A site made largely of exposed hydrophobic side chains poses a problem of fit: a binder has to cover them closely without stranding nearby charges and backbone groups away from water. The site here, on a bacterial ester cyclase, combined leucines and phenylalanines from helices with strands and loops bearing both polar and nonpolar groups. The binder was a nanobody. All structures were model-generated, and all effects on binding were predicted from them rather than measured.

Target sequence: MAESNEERVRSANDEIIGNGNLDVVDQIFSSDYVVHTGDKDYKGTQFVRRFVNQLRSAIPDIRVGEVEILMQKDDTITWQRTLSGTHQASMMGIPPSGKSVEWRDILVTRFDGEQIIEEWAVSDLAGQLLLKLPPA

Starting nanobody: QLQLVESGGGLVQAGGSLRLSCTASGSTVSMGWFRQGPGKEREFVAYIKVNSGTTYYADSVKGRFTISRDNAKNTLYLQMNSLKSEDTAVYYCAAIVSYFMLDKAVWGKGTRVTVSS

A model of the two together, with the target as the first chain:
Amino acid sequence: MAESNEERVRSANDEIIGNGNLDVVDQIFSSDYVVHTGDKDYKGTQFVRRFVNQLRSAIPDIRVGEVEILMQKDDTITWQRTLSGTHQASMMGIPPSGKSVEWRDILVTRFDGEQIIEEWAVSDLAGQLLLKLPPA
Amino acid sequence: QLQLVESGGGLVQAGGSLRLSCTASGSTVSMGWFRQGPGKEREFVAYIKVNSGTTYYADSVKGRFTISRDNAKNTLYLQMNSLKSEDTAVYYCAAIVSYFMLDKAVWGKGTRVTVSS
């Protein structure tokens, strides 16, 4: 069965974020990959590996919640995800709280064929880490 | 690069009041106060979302501390009333500059608050 770009986004979330499977990174991401994150760009599949390792080290019980496709046109897909877990190590310059966090990422992902080559990303993670709500 | 400058720390008697200020050199989407007491880990005190004005407080300071902002001056305040010796700490201002993924929090250098019995 041929994979759509929507299916590729969902699969990447499950495998890379959810399962921590970094063996698939070179299949899913182009070697020319770039992500735009405000005043910085990050390049290459080595960045993807470092980011996922840092994220899962700081939030070892990370779960991918809802992945929602908002719009798709040509080779570009706009989507969002909810993520959750427990903040257990320093990340983004923020010391660990030991508390549960939930956040949302919104991404625009551009494909070159079957691979992700460019993304624009916004995240609520830093704000949620700073704000340490008590457990329910 | 965003800079945060805290001021207003000092020595105050228990039961007294103090107002901290933090001036940002540019735009932020959220700001907050953290503190680190002697021999303790850094803890959250209060937080505000700049656009909505929504505020959050640690349980230990609810009812005694008030966070606010002067948007025209890019200045964050923490009004601290009914101070206790347990409030003795270095108070840090922190800010998020944007909602872009991976942006790090920006921290000030801190201002010392000492509450004497």

Residues are numbered sequentially along each chain, without an antibody scheme. The starting nanobody laid its third hypervariable loop, CDR3, against target residues Ala121 to Ser123, while several aromatic side chains met target Leu130 and Leu131. Each trial altered the current lead, the best nanobody up to that point.

The first trial paired Y56L with F100Y, and predicted binding deteriorated relative to the start. The binder's Tyr56 had rested on target Leu131, and its Phe100 on target Thr37, Gly38 and Val122. The variant could not be placed reliably, so either the lost ring or the added hydroxyl might have been responsible.

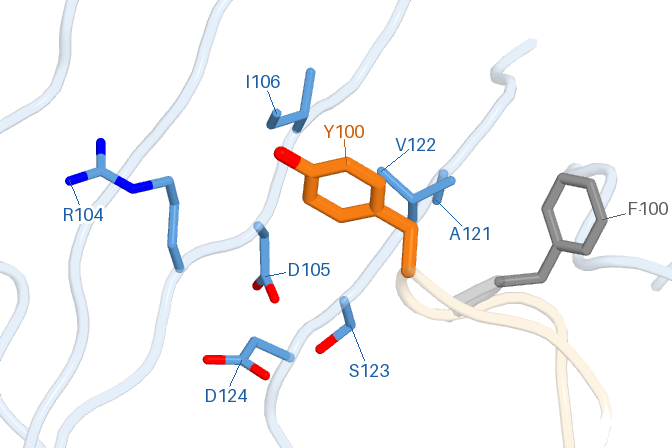
F100Y overlaid on the earlier pose near target Ala121 to Asp124, with the old side chain gray, the new one orange and target residues blue. Here and below, any dashes link polar atoms that lie close in one sampled model; the discussion ignores those that don't recur across predictions.

For V97R, the binding outlook was likely positive. The binder's Val97 had made no lasting contact, whereas arginine formed a salt bridge with target Asp39. Its length and positive charge probably explained the gain, although binder Met101 also picked up target Leu107. This variant became the current lead.

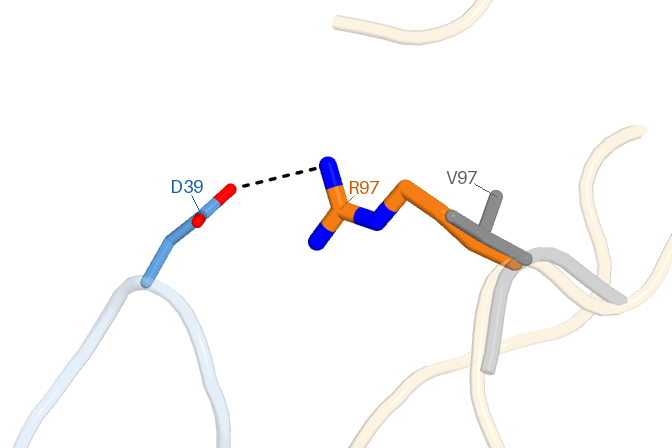
V97R beside target Asp39.

The variant carrying L102H and D103M was predicted to bind far less strongly than the current lead. Binder Leu102 had nestled among target Thr37, Tyr42, Phe47 and Phe51, while binder Asp103 only grazed the surface. No dependable pose emerged. A polar histidine plausibly suited that aromatic pocket poorly, but the two substitutions were not separated.

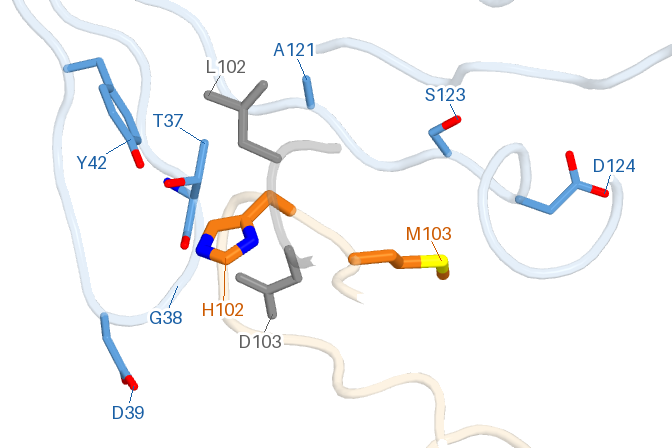
L102H and D103M overlaid on the earlier pose near target Thr37, Asp39 and Tyr42.

With M101Q, predicted binding deteriorated sharply. Binder Met101 had lain against target Phe51, Asp105, Leu107, Ala121 and Ser123, with a backbone hydrogen bond to that alanine. The variant's placement was uncertain, but glutamine is similar in length to methionine, which suggested that the cost lay in burying a polar amide.

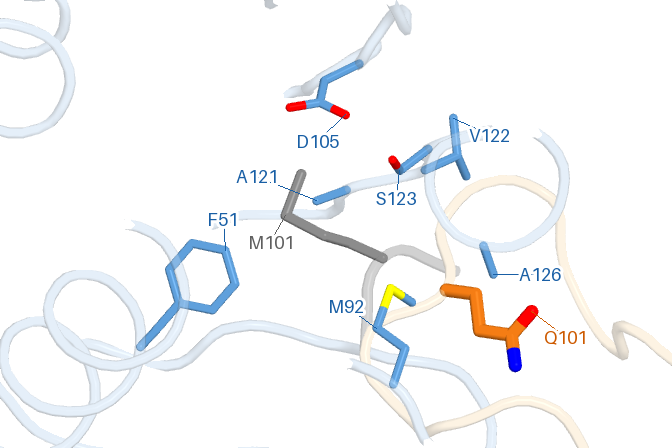
M101Q overlaid on the earlier pose among target Phe51, Asp105 and Ala121.

For A94M with R97Y, the computed outlook was strongly negative. Tyrosine could not keep the salt bridge to target Asp39. Binder Ala94 had no steady contact with the target, though a larger residue there might have disturbed the base of CDR3. Without a trustworthy pose, both explanations remained open.

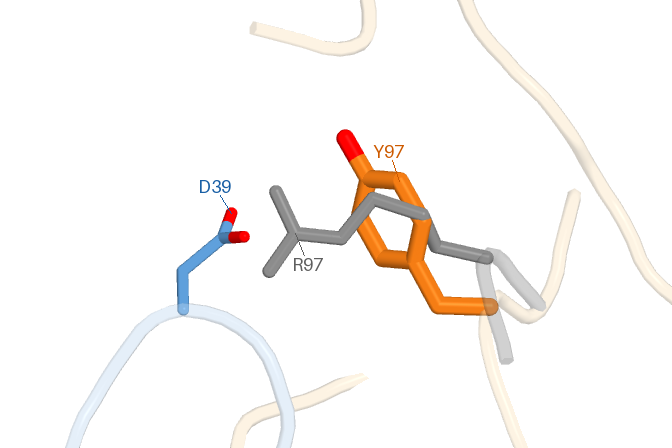
R97Y overlaid on the earlier pose beside target Asp39.

The Y47F and Y56F variant was expected to bind less strongly than the current lead. Both binder tyrosines had touched target Leu131, and the first also reached target Leu130. The rings were preserved, yet no reliable arrangement was found. At least one hydroxyl seemed to matter, for a reason the contacts did not reveal.

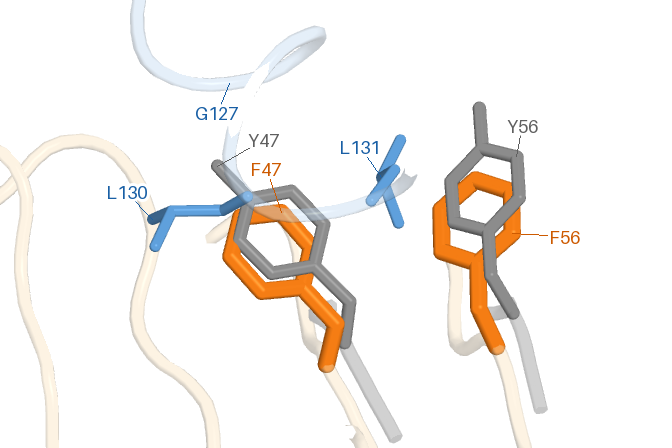
Y47F and Y56F with target Gly127, Leu130 and Leu131.

When Y99W was combined with D103G, modelled binding fell steeply. Binder Tyr99 had shared a backbone hydrogen bond with target Ser123, and binder Asp103 had brushed target Thr37 and Met92. The new contacts could not be established. A bulkier ring or a more flexible backbone could have shifted the loop out of register.

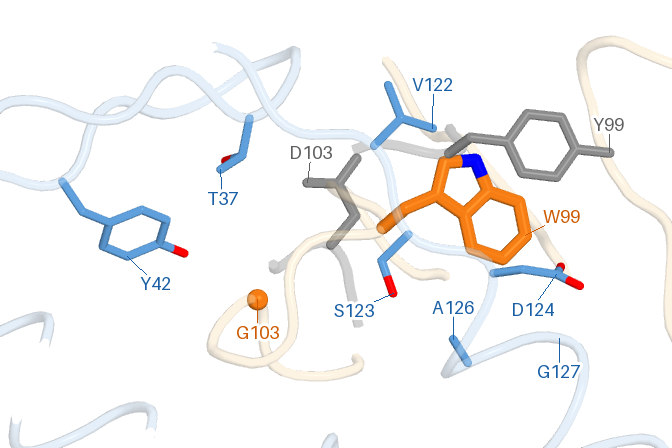
Y99W and D103G near target Thr37, Val122 and Ser123.

For I96F, the predicted effect was strongly unfavorable. Binder Ile96 had fitted against Ala126 and Leu130 on a target helix, and the variant found no convincing pose. Since phenylalanine is also hydrophobic, the likely difficulty was shape: a broad, rigid ring in a space suited to a smaller, branched side chain.

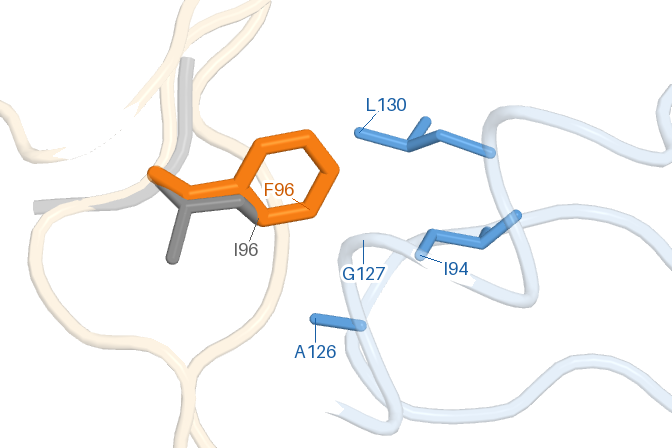
I96F overlaid on the earlier pose near target Ala126 and Leu130.

The variant with M101S and L102Q was computed to bind far more weakly than the current lead. The two original side chains had jointly covered target Phe51 and its neighbors. Their polar replacements gave no credible complex, probably because a short serine and an amide offered that patch little hydrophobic surface.

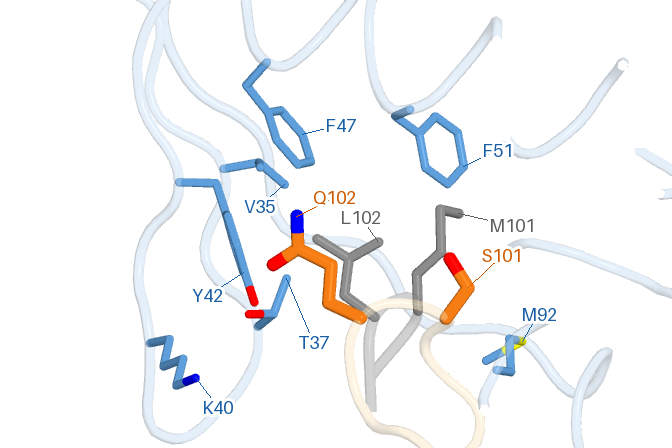
M101S and L102Q overlaid on the earlier pose near target Tyr42, Phe47 and Phe51.

With Y56F and M101L, predicted binding stayed about the same, and the current lead was retained. Binder Phe56 still met target Leu131. Binder Leu101 kept target Phe51 and Ala121, including the backbone bond, but reached none of methionine's other partners. Elsewhere, binder Ala105 gained target Leu130 and binder Leu102 lost target Thr37. Hydrophobic character thus seemed more important at position 101 than methionine itself. The tolerance of Y56F here also pointed tentatively to Y47F as the costly member of the earlier pair.

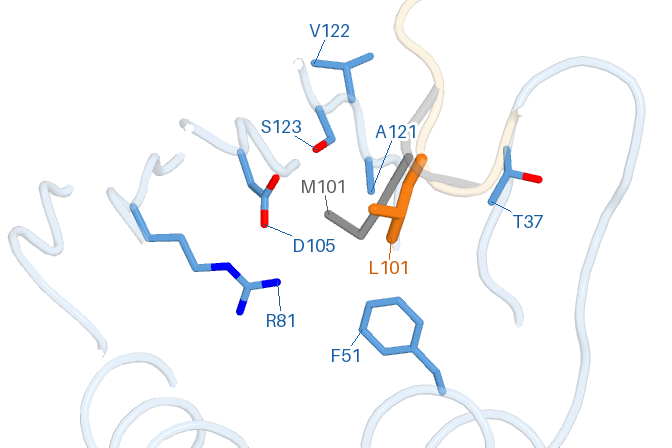
M101L among target Phe51, Asp105, Ala121 and Ser123.

For Y47W with A105Y, the modelled outlook was much worse. Binder Ala105 had sat against target Ile94, its backbone hydrogen-bonded to that of target Met92, while binder Tyr47 covered target Leu130 and Leu131. Either enlargement might have crowded a close fit, though the variant's position was too uncertain to show this.

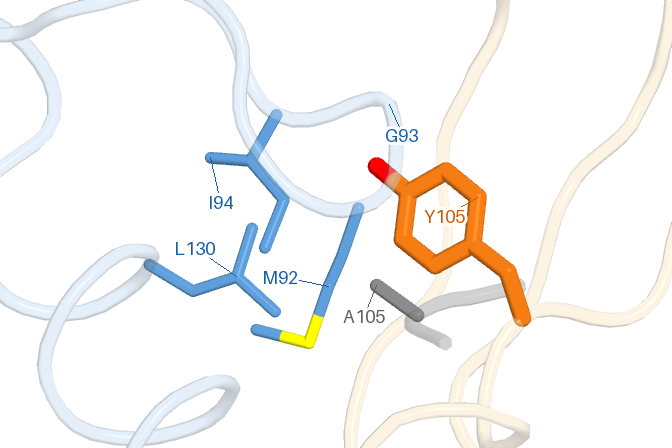
A105Y with target Met92, Gly93, Ile94 and Leu130.

The N51R and K104P variant was predicted to bind more strongly than the current lead, and both substitutions were carried forward. Binder position 51 made no steady contact before or after, and proline leaned on target Met92 as lysine had. Binder Met101 lost target Leu107, and binder Leu102 lost target Thr37, so the contacts did not explain the gain. A change in the loop's preferred shape was one possibility.

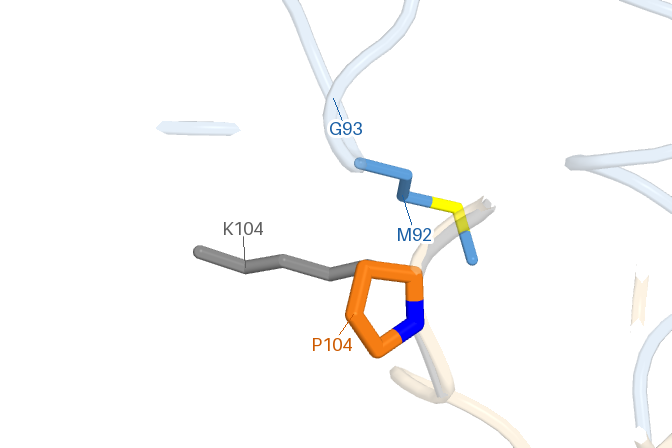
K104P beside target Met92 and Gly93.

With I96E and R97H, expected binding deteriorated greatly. Glutamate brought a charge to the position facing target Ala126 and Leu130, while histidine, shorter than arginine and mostly neutral, was a poorer partner for target Asp39. Either could have accounted for the lack of a well-defined complex.

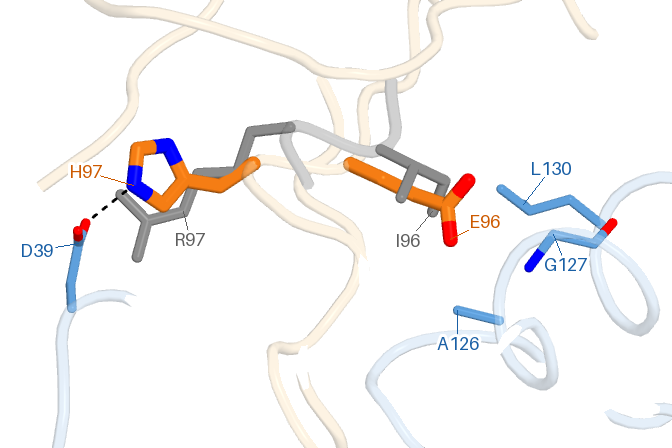
I96E and R97H with target Asp39, Ala126 and Leu130.

For F100G with P104G, the predicted outlook was strongly positive, and the variant became the current lead. Binder Phe100 had covered target Thr37, Gly38 and Val122, and binder Pro104 had met target Met92, but the glycines only skimmed the target. Their neighbors adjusted: binder Tyr99 now lay against target Val122, and binder Met101 lost its backbone bond to target Ala121. In this design the methionine's backbone bonded to target Thr37, and the residue also reached target Phe47. Glycine allows backbone angles that other residues resist, so the loop may have settled more comfortably, although neither substitution could be credited alone.

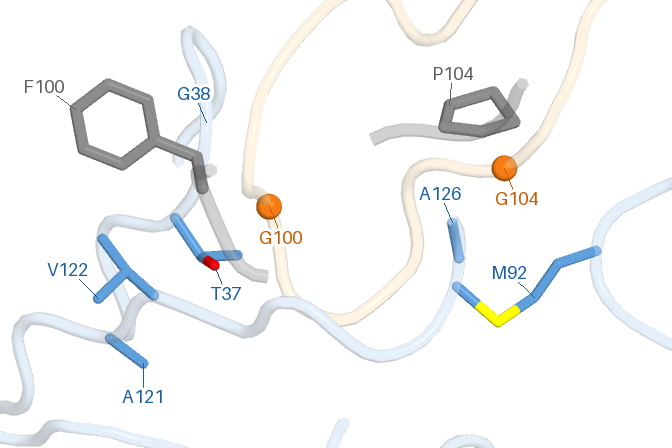
F100G and P104G near target Thr37, Gly38, Met92 and Val122.

The D103S variant was expected to bind less strongly than the current lead. Aspartate had lightly touched target Gly38, Met92 and Ala126, and serine kept only the latter two. Binder Met101 also traded its backbone bond with target Thr37 for the earlier one with target Ala121, suggesting that aspartate helped to shape the loop despite its slight contact.

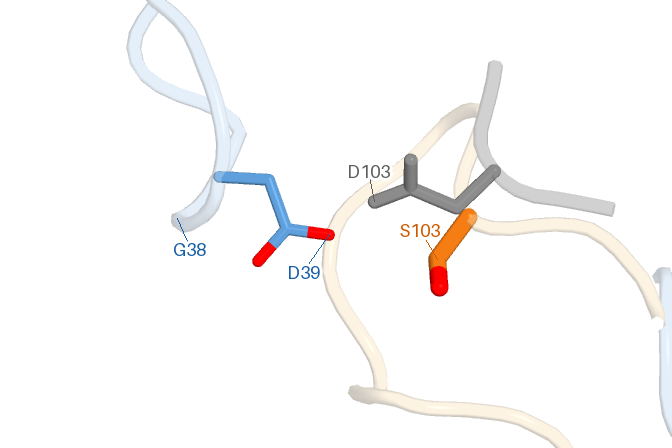
D103S near target Gly38 and Asp39.

With M101H and G104M, computed binding dropped markedly, and no reliable pose remained. Histidine put a polar ring where methionine had contacted target Phe47, Phe51 and Ala121, echoing the other polar substitutions there. Replacing the glycine near target Met92 and Ala126 might also have restricted the loop.

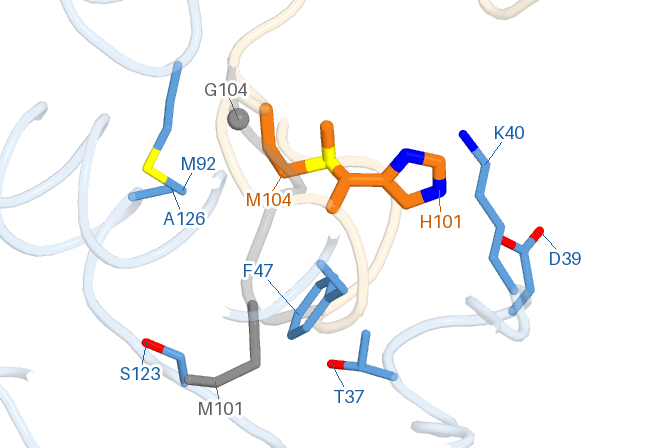
M101H and G104M overlaid on the earlier pose near target Thr37, Phe47, Met92 and Ala126.

The best design overall came from the F100G and P104G trial and differed from the start by N51R, V97R, F100G and K104G. It was predicted to bind far better than the starting nanobody, with a confidently modelled interface.

Final nanobody: QLQLVESGGGLVQAGGSLRLSCTASGSTVSMGWFRQGPGKEREFVAYIKVRSGTTYYADSVKGRFTISRDNAKNTLYLQMNSLKSEDTAVYYCAAIRSYGMLDGAVWGKGTRVTVSS

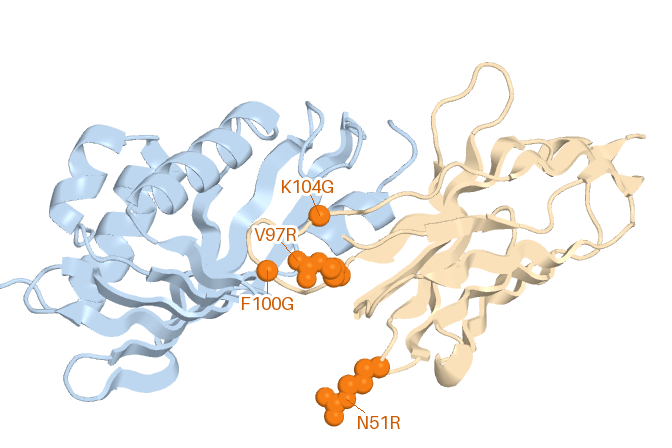
The whole final complex, with the target pale blue, the binder pale orange and side chains that differ from the start as orange spheres.

For this target, the predictions favored a hydrophobic center on CDR3: methionine or leucine at binder position 101 and leucine at 102 around target Phe51, with isoleucine at 96 against target Ala126 and Leu130. They favored arginine at 97 opposite target Asp39, glycines at 100 and 104 taken together, and aspartate over serine at 103. In the final model, the binder's Tyr99, Ala105 and Trp107 hydrogen-bonded to the backbone of target Ser123, Met92 and Gly93, respectively, while its Phe34, Phe44, Tyr47 and Tyr56 covered the patch formed by target Leu130, Leu131 and Leu133. The clearest things to avoid were a polar side chain at binder position 101 and a bulky ring at 96. Paired substitutions also argued, less decisively, against polarity at 102, a charge at 96, losing the charge at 97, replacing tyrosine at 47 and adding bulk at 99 or 105.